Scientist: The target is bacterial ferrous iron transport protein A, with this sequence: MVSRMIGRGNMKRPNILWELKEKSQAIIEDLGEKIPAKFQLRLGELGLLKSQPITCLKKTPFNGPILYQVGDGVISLAREVAENIYITRKKNG

The starting design is a 67-residue minibinder: QSFYEQFENFLKFLSPSAREKIIKEFEERKADMVLLLRYSLKSGRVIVLFIRREGDKESFYEFEVKN

Predicted starting complex, target first:
């Protein structure tokens, strides 16, 4: 339906990990289709799994990689990975 | 260079030796970018995933180093 771009005022859109604010927490919902299946499996083994809590620790200026905490790991993710990971935020501003 | 600027916050967790090994591996693989760096707080191991793009094909490389 073409209206998907119009009337977005109240429509919920997927939240992406890339946009999670520093010191904020979220739950990983899914990995996007642009991430190849083999890489999705490896990301899961490294802690990026559905239902896993994730915290944004520190951002880098100029759209550089972002540092996260997942489980016992500290993970730095490039934008093209983090923008294709979907989350539900625990804190809403 | 650009690696140090991009991963400044993560590099604080790495020994100088681990940093040098990661950079060397990135260059030897002719990688296009680092997709992920993971440091295990429990084991002290570092895992790096690189990507190299060759036309339509994306090749992923994994490198592990002890911190």

Where do they meet?

Colleague: The binder's first strand pairs with the target's backbone along Val74 and Ser76. Its helix covers target Pro65, Leu67 and Val74, while its sheet faces target Phe39, Arg42 and Leu46. All structures and outcomes here come from computation, not measurement.

Scientist: Binder Glu62, on the third strand, forms a salt bridge with target Arg42. How would binding shift with Glu62→Gln?

Colleague: It would likely weaken. Glutamine still hydrogen-bonds to Arg42, but a neutral amide is probably a poorer partner for that positive charge. Binder Leu35 also loses contact with target Glu80.

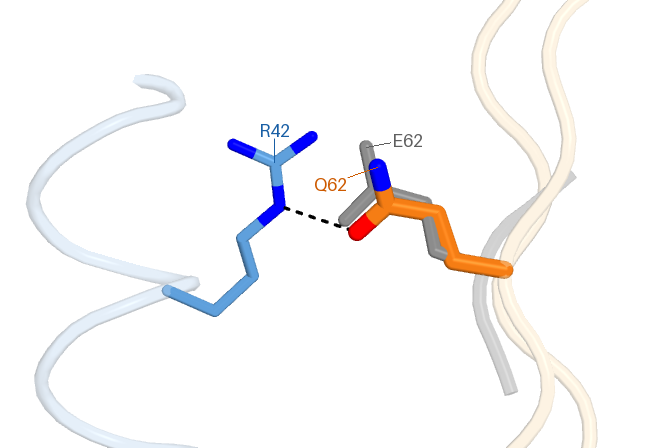
Glu62→Gln beside target Arg42, with the old side chain gray, the new one orange and target residues blue. In every panel, a dashed line is a polar contact in that particular model; the text follows the consensus of the predictions, so the two can differ.

Scientist: Binder Leu49, on the second strand, rests against target Phe39. Should we expect Leu49→Phe to improve the binder?

Colleague: Yes, improvement is expected, and this variant becomes the working design. The ring keeps Phe39 and reaches target Arg42 and Leu46, so broader coverage may contribute.

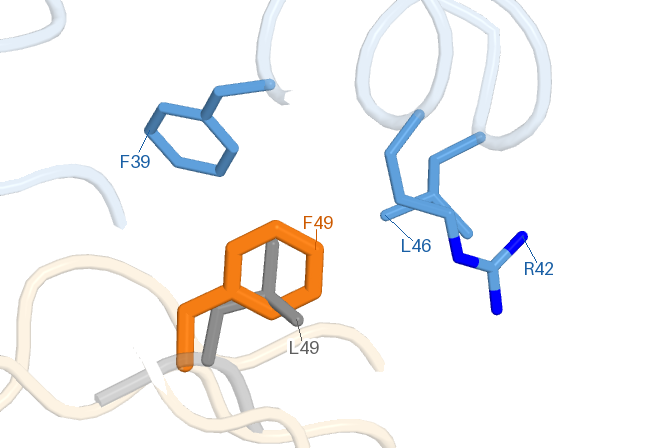
Leu49→Phe with target Phe39, Arg42 and Leu46.

Scientist: In the first strand, binder Leu37 pairs through its backbone with target Ser76. After Leu37→Ile, how well does the design bind?

Colleague: Probably less well than before. The backbone hydrogen bond remains, so the contacts don't explain the decline.

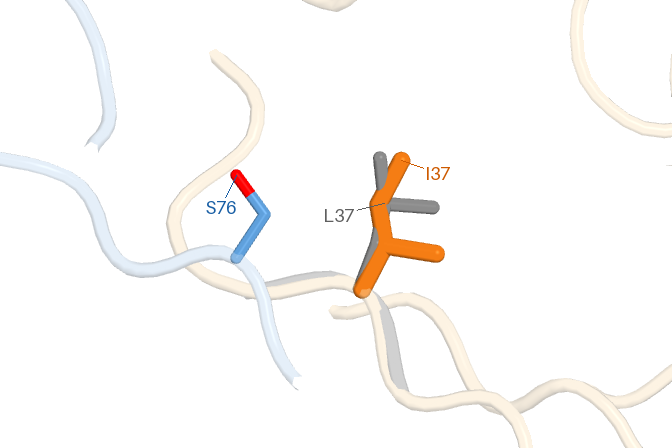
Leu37→Ile with target Ser76.

Scientist: Binder Leu41, in a loop, touches target Asp72 and bonds to its backbone. What does Leu41→Met do to affinity?

Colleague: It is predicted to lower it. Methionine meets Asp72 in the same way, but binder Phe49 loses target Leu46, perhaps reflecting a small shift in how the binder sits.

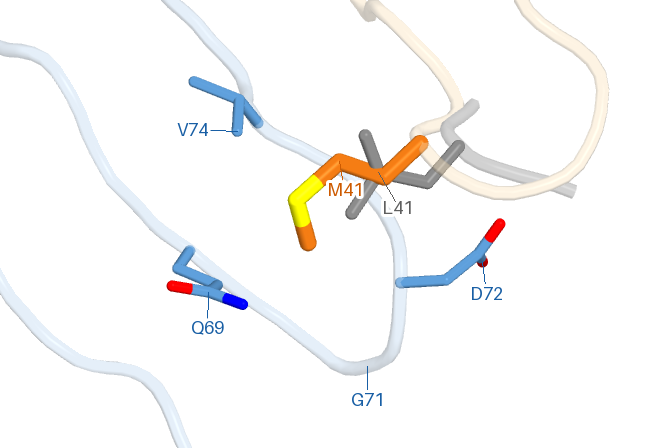
Leu41→Met with target Gln69, Gly71, Asp72 and Val74.

Scientist: Binder Met33, on the first strand, lies against target Glu80. Following Met33→Arg, how does the variant compare with the working design?

Colleague: It is predicted to bind better, so Arg33 is carried forward. It forms a salt bridge with Glu80, probably suiting that acid better than a nonpolar side chain does. The gain comes despite binder Arg53 losing its own bridge to Glu80, and binder Asn9 its hydrogen bond to target Thr60.

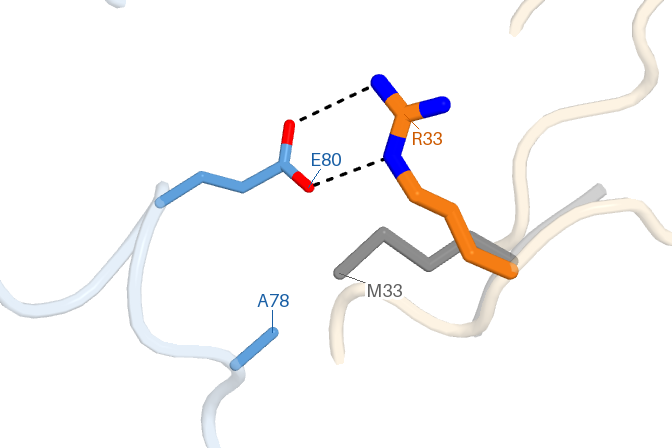
Met33→Arg with target Ala78 and Glu80.

Scientist: Nearby, binder Leu35 sits among target Phe39, Glu80 and Val81 and pairs with the backbone of Ala78. Is Leu35→Tyr a gain-of-affinity substitution?

Colleague: No, predicted affinity falls sharply. Tyrosine keeps the same neighbours and backbone bond, while binder Tyr39 stops packing against target Val74. The larger, polar-tipped ring may fit poorly in a space that suits leucine.

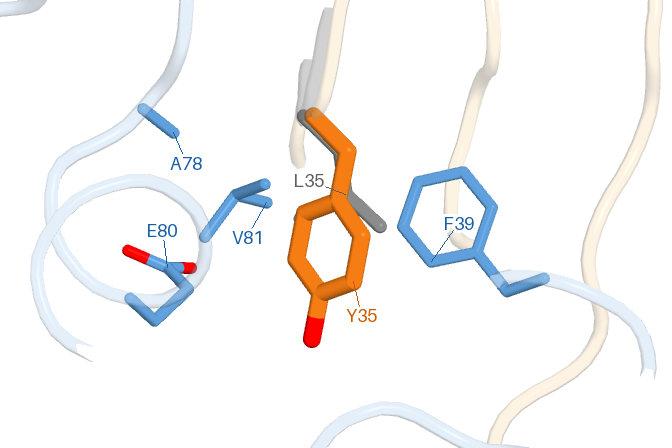
Leu35→Tyr with target Phe39, Ala78, Glu80 and Val81.

Scientist: On the binder's helix, Phe10 covers target Leu67, Val74 and Ser76. How would binding shift with Phe10→Leu?

Colleague: It would likely weaken a great deal. Leucine reaches the same residues, but presumably covers the face of the target's sheet less fully than a broad ring. Binder Ser40 also loses a hydrogen bond to target Asp72.

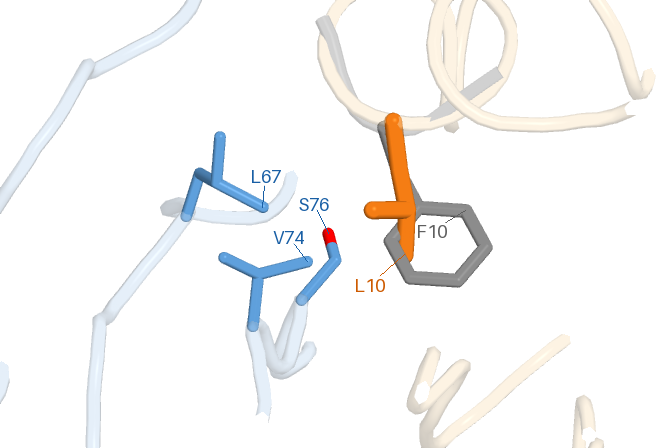
Phe10→Leu with target Leu67, Val74 and Ser76.

Scientist: Its neighbour Asn9 touches target Lys58. If we introduce Asn9→Gln, should we expect improvement?

Colleague: No, expect a decline. Glutamine still touches Lys58, but target Val74 loses packing from binder Phe10 and Tyr39 while gaining it from Leu41. The longer side chain may nudge the binder into a poorer fit.

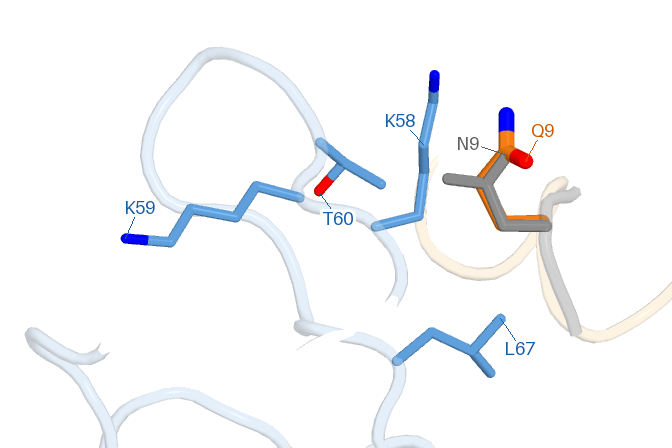
Asn9→Gln with target Lys58, Lys59, Thr60 and Leu67.

Scientist: Binder Leu37 pairs with target Ser76. Binder Arg38 lies against target Leu46 and Ile75, bonds to Leu46's backbone and forms a salt bridge with Asp72. After Leu37→Phe/Arg38→Pro, how well does it bind?

Colleague: Probably far less well. The variant cannot be placed reliably on the target, so its contacts are unknown. Proline lacks a backbone amide hydrogen and may distort the pairing strand, though neither substitution can be blamed alone.

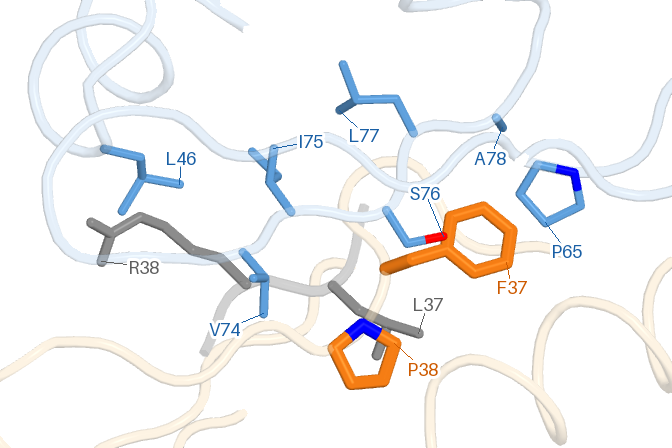
Leu37→Phe/Arg38→Pro laid onto the earlier design's pose, with target residues including Leu46, Ile75 and Ser76.

Scientist: Further along that strand, binder Tyr39 touches target Val74 and pairs with its backbone. What does Tyr39→Leu do to affinity?

Colleague: Nothing meaningful is predicted, and Tyr39 stays. Leucine keeps only the backbone bond. New contacts may compensate: binder Leu37 and Leu41 touch target Ser76 and Val74 respectively, and binder Lys42 gains a backbone hydrogen bond to target Asp72.

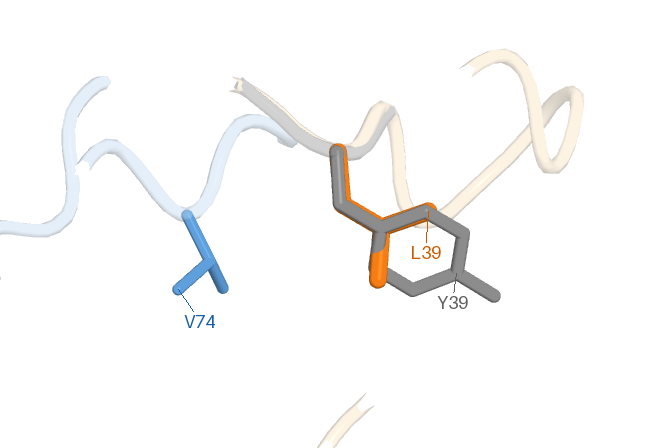
Tyr39→Leu with target Val74.

Scientist: Binder Arg38 engages target Leu46, Ile75 and Asp72, and binder Leu41 also meets Asp72. How does Arg38→Val/Leu41→His compare with the working design?

Colleague: It is predicted to bind comparably and isn't kept. Valine retains the nonpolar contacts without the salt bridge or hydrogen bond, and histidine keeps only the backbone bond. Binder Leu36 trades target Leu46 and Ile75 for Phe39, binder Lys42 gains a backbone bond to Asp72, and binder Arg45 nears the like-charged target Arg42. Gains and losses may cancel.

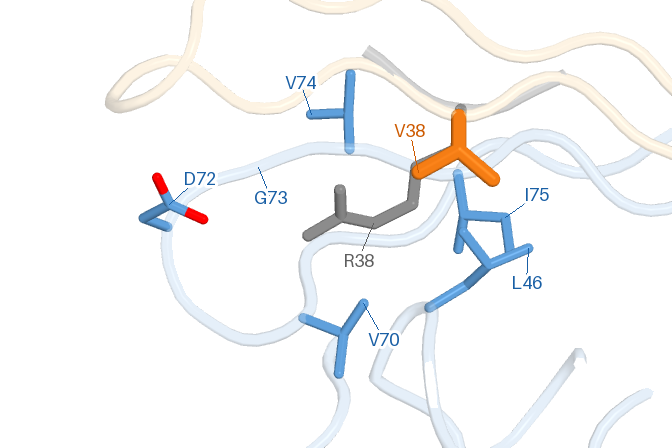
Arg38→Val with target residues including Leu46, Asp72 and Ile75.

Scientist: Binder Phe49 spans target Phe39, Arg42 and Leu46. Is Phe49→Asn a gain-of-affinity substitution?

Colleague: No, predicted affinity is about unchanged, so Phe49 stays. Asparagine touches only Phe39, as leucine does. Coverage alone therefore can't explain phenylalanine's advantage over leucine, and the contacts leave this unresolved.

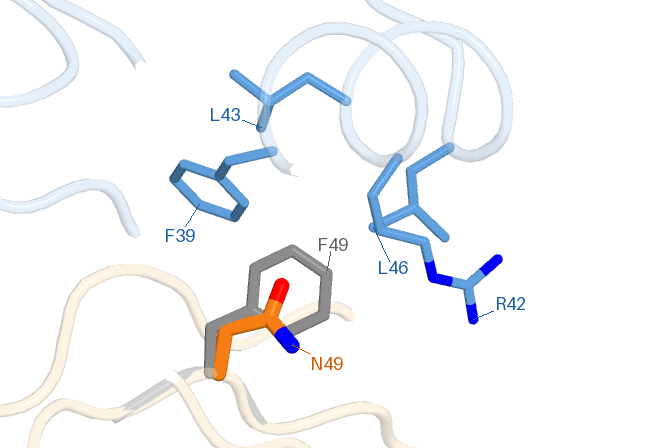
Phe49→Asn with target Phe39, Arg42, Leu43 and Leu46.

Scientist: Binder Leu36, on the first strand, nestles against target Leu46, Ile75 and Leu77. How would binding shift with Leu36→Lys?

Colleague: It would likely weaken greatly. No dependable bound arrangement emerges. A plausible cause is the cost of moving lysine's charge out of water and into a hydrophobic patch.

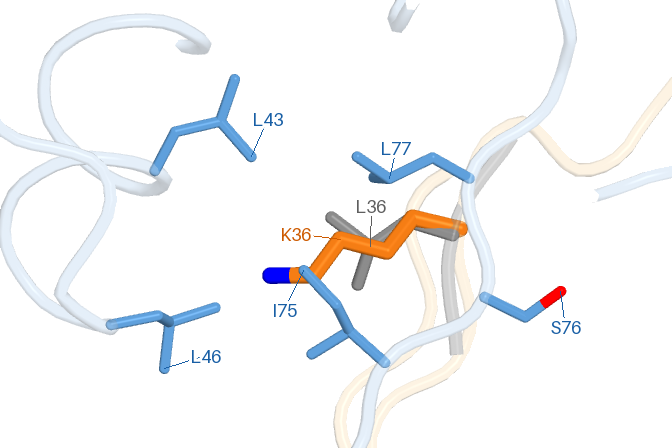
Leu36→Lys with target residues including Leu46, Ile75 and Leu77.

Scientist: Binder Phe7, on the helix, touches target Pro65 and Ser76, and binder Leu37 pairs with that serine. Should we expect improvement from Phe7→Trp/Leu37→Met?

Colleague: Yes, improvement is expected, and both enter the working design. Each keeps its predecessor's contacts. Elsewhere, binder Asn9 gains hydrogen bonds to target Thr60 and the Lys59 backbone, and target Phe39 meets binder Leu36 in place of Phe60. The binder may settle more snugly, but the credit can't be divided between the substitutions.

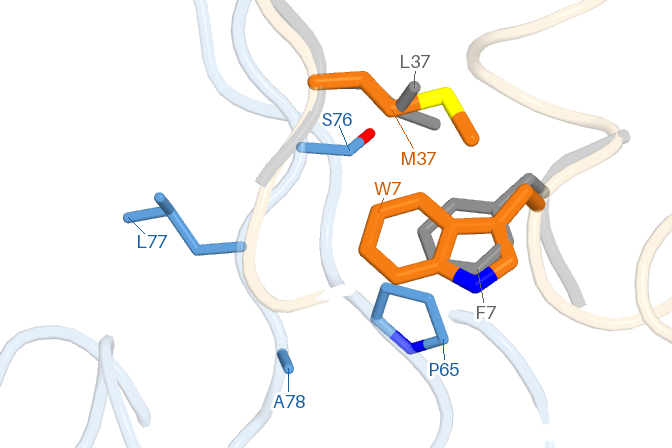
Phe7→Trp/Leu37→Met with target Pro65, Ser76, Leu77 and Ala78.

Scientist: Binder Arg45, on the second strand, has no lasting contact with the target. After Arg45→Lys, how well does it bind?

Colleague: Probably about as well as before, and Arg45 stays. Lysine keeps the charge and likewise has no regular partner, which may be why. Binder Phe60 regains target Phe39, while binder Leu36 loses target Leu46.

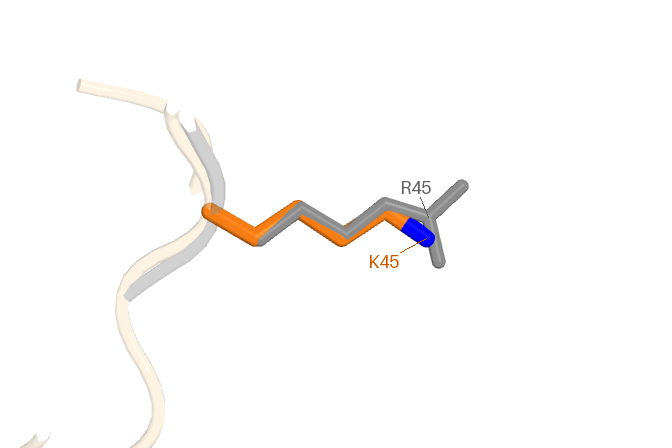
Arg45→Lys, with no target residue close enough to draw.

Scientist: Binder Phe10 covers target Leu67, Val74 and Ser76, while binder Leu35 meets target Phe39, Ala78, Glu80 and Val81. What does Phe10→Ala/Leu35→Tyr do to affinity?

Colleague: It is predicted to lower it. Alanine only grazes Ser76, while tyrosine keeps leucine's contacts. Lost coverage and a poorly fitting ring may both contribute. The contacts don't explain why the decline is milder than with Leu35→Tyr alone, though that comparison uses an earlier working design.

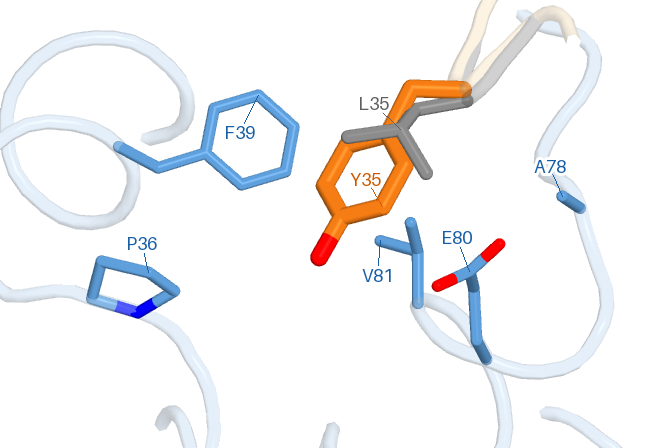
Leu35→Tyr with target Pro36, Phe39, Ala78, Glu80 and Val81.

Scientist: Which design comes out best overall?

Colleague: The one carrying Phe7→Trp/Met33→Arg/Leu37→Met/Leu49→Phe. It is predicted to bind far better than the start, with a confidently modelled interface. Its sequence is: QSFYEQWENFLKFLSPSAREKIIKEFEERKADRVLLMRYSLKSGRVIVFFIRREGDKESFYEFEVKN

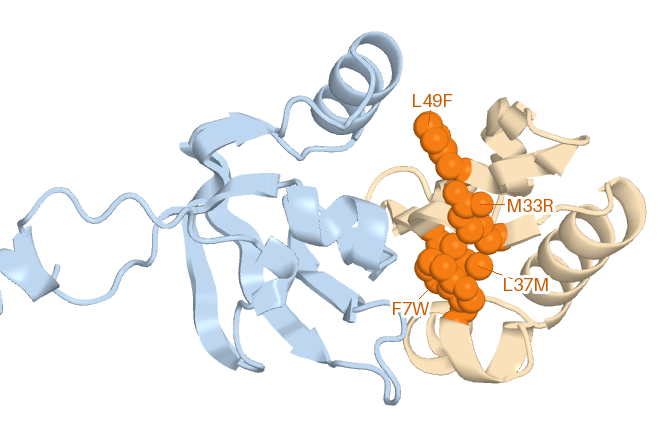
The final complex, with the target pale blue, the binder pale orange and side chains that differ from the start as orange spheres.

Scientist: So what does this target want from a binder?

Colleague: The predictions favor a paired strand flanked by hydrophobic packing. Binder positions 35, 37, 39 and 41 make backbone bonds with target Ala78, Ser76, Val74 and Asp72. On one side, leucines at binder positions 35 and 36 suit the patch around target Phe39, Leu46, Ile75 and Val81. On the other, binder Phe10 and Phe13 cover target Leu67 and Val74, beside the short amide of binder Asn9. The binder's Trp7 and Met37 are favored as a pair.

They also favor complementary charges, with binder Arg33 facing target Glu80 and binder Glu62 facing target Arg42. Other binder positions allow more freedom. Phenylalanine beats leucine at 49, yet asparagine does about as well, and Tyr39→Leu, Arg45→Lys and Arg38→Val/Leu41→His are tolerated.

The predictions disfavor glutamine at 9 or 62, isoleucine at 37 and methionine at 41. Above all, they argue against shrinking Phe10, placing tyrosine at 35, putting lysine at 36, or combining phenylalanine at 37 with proline at 38.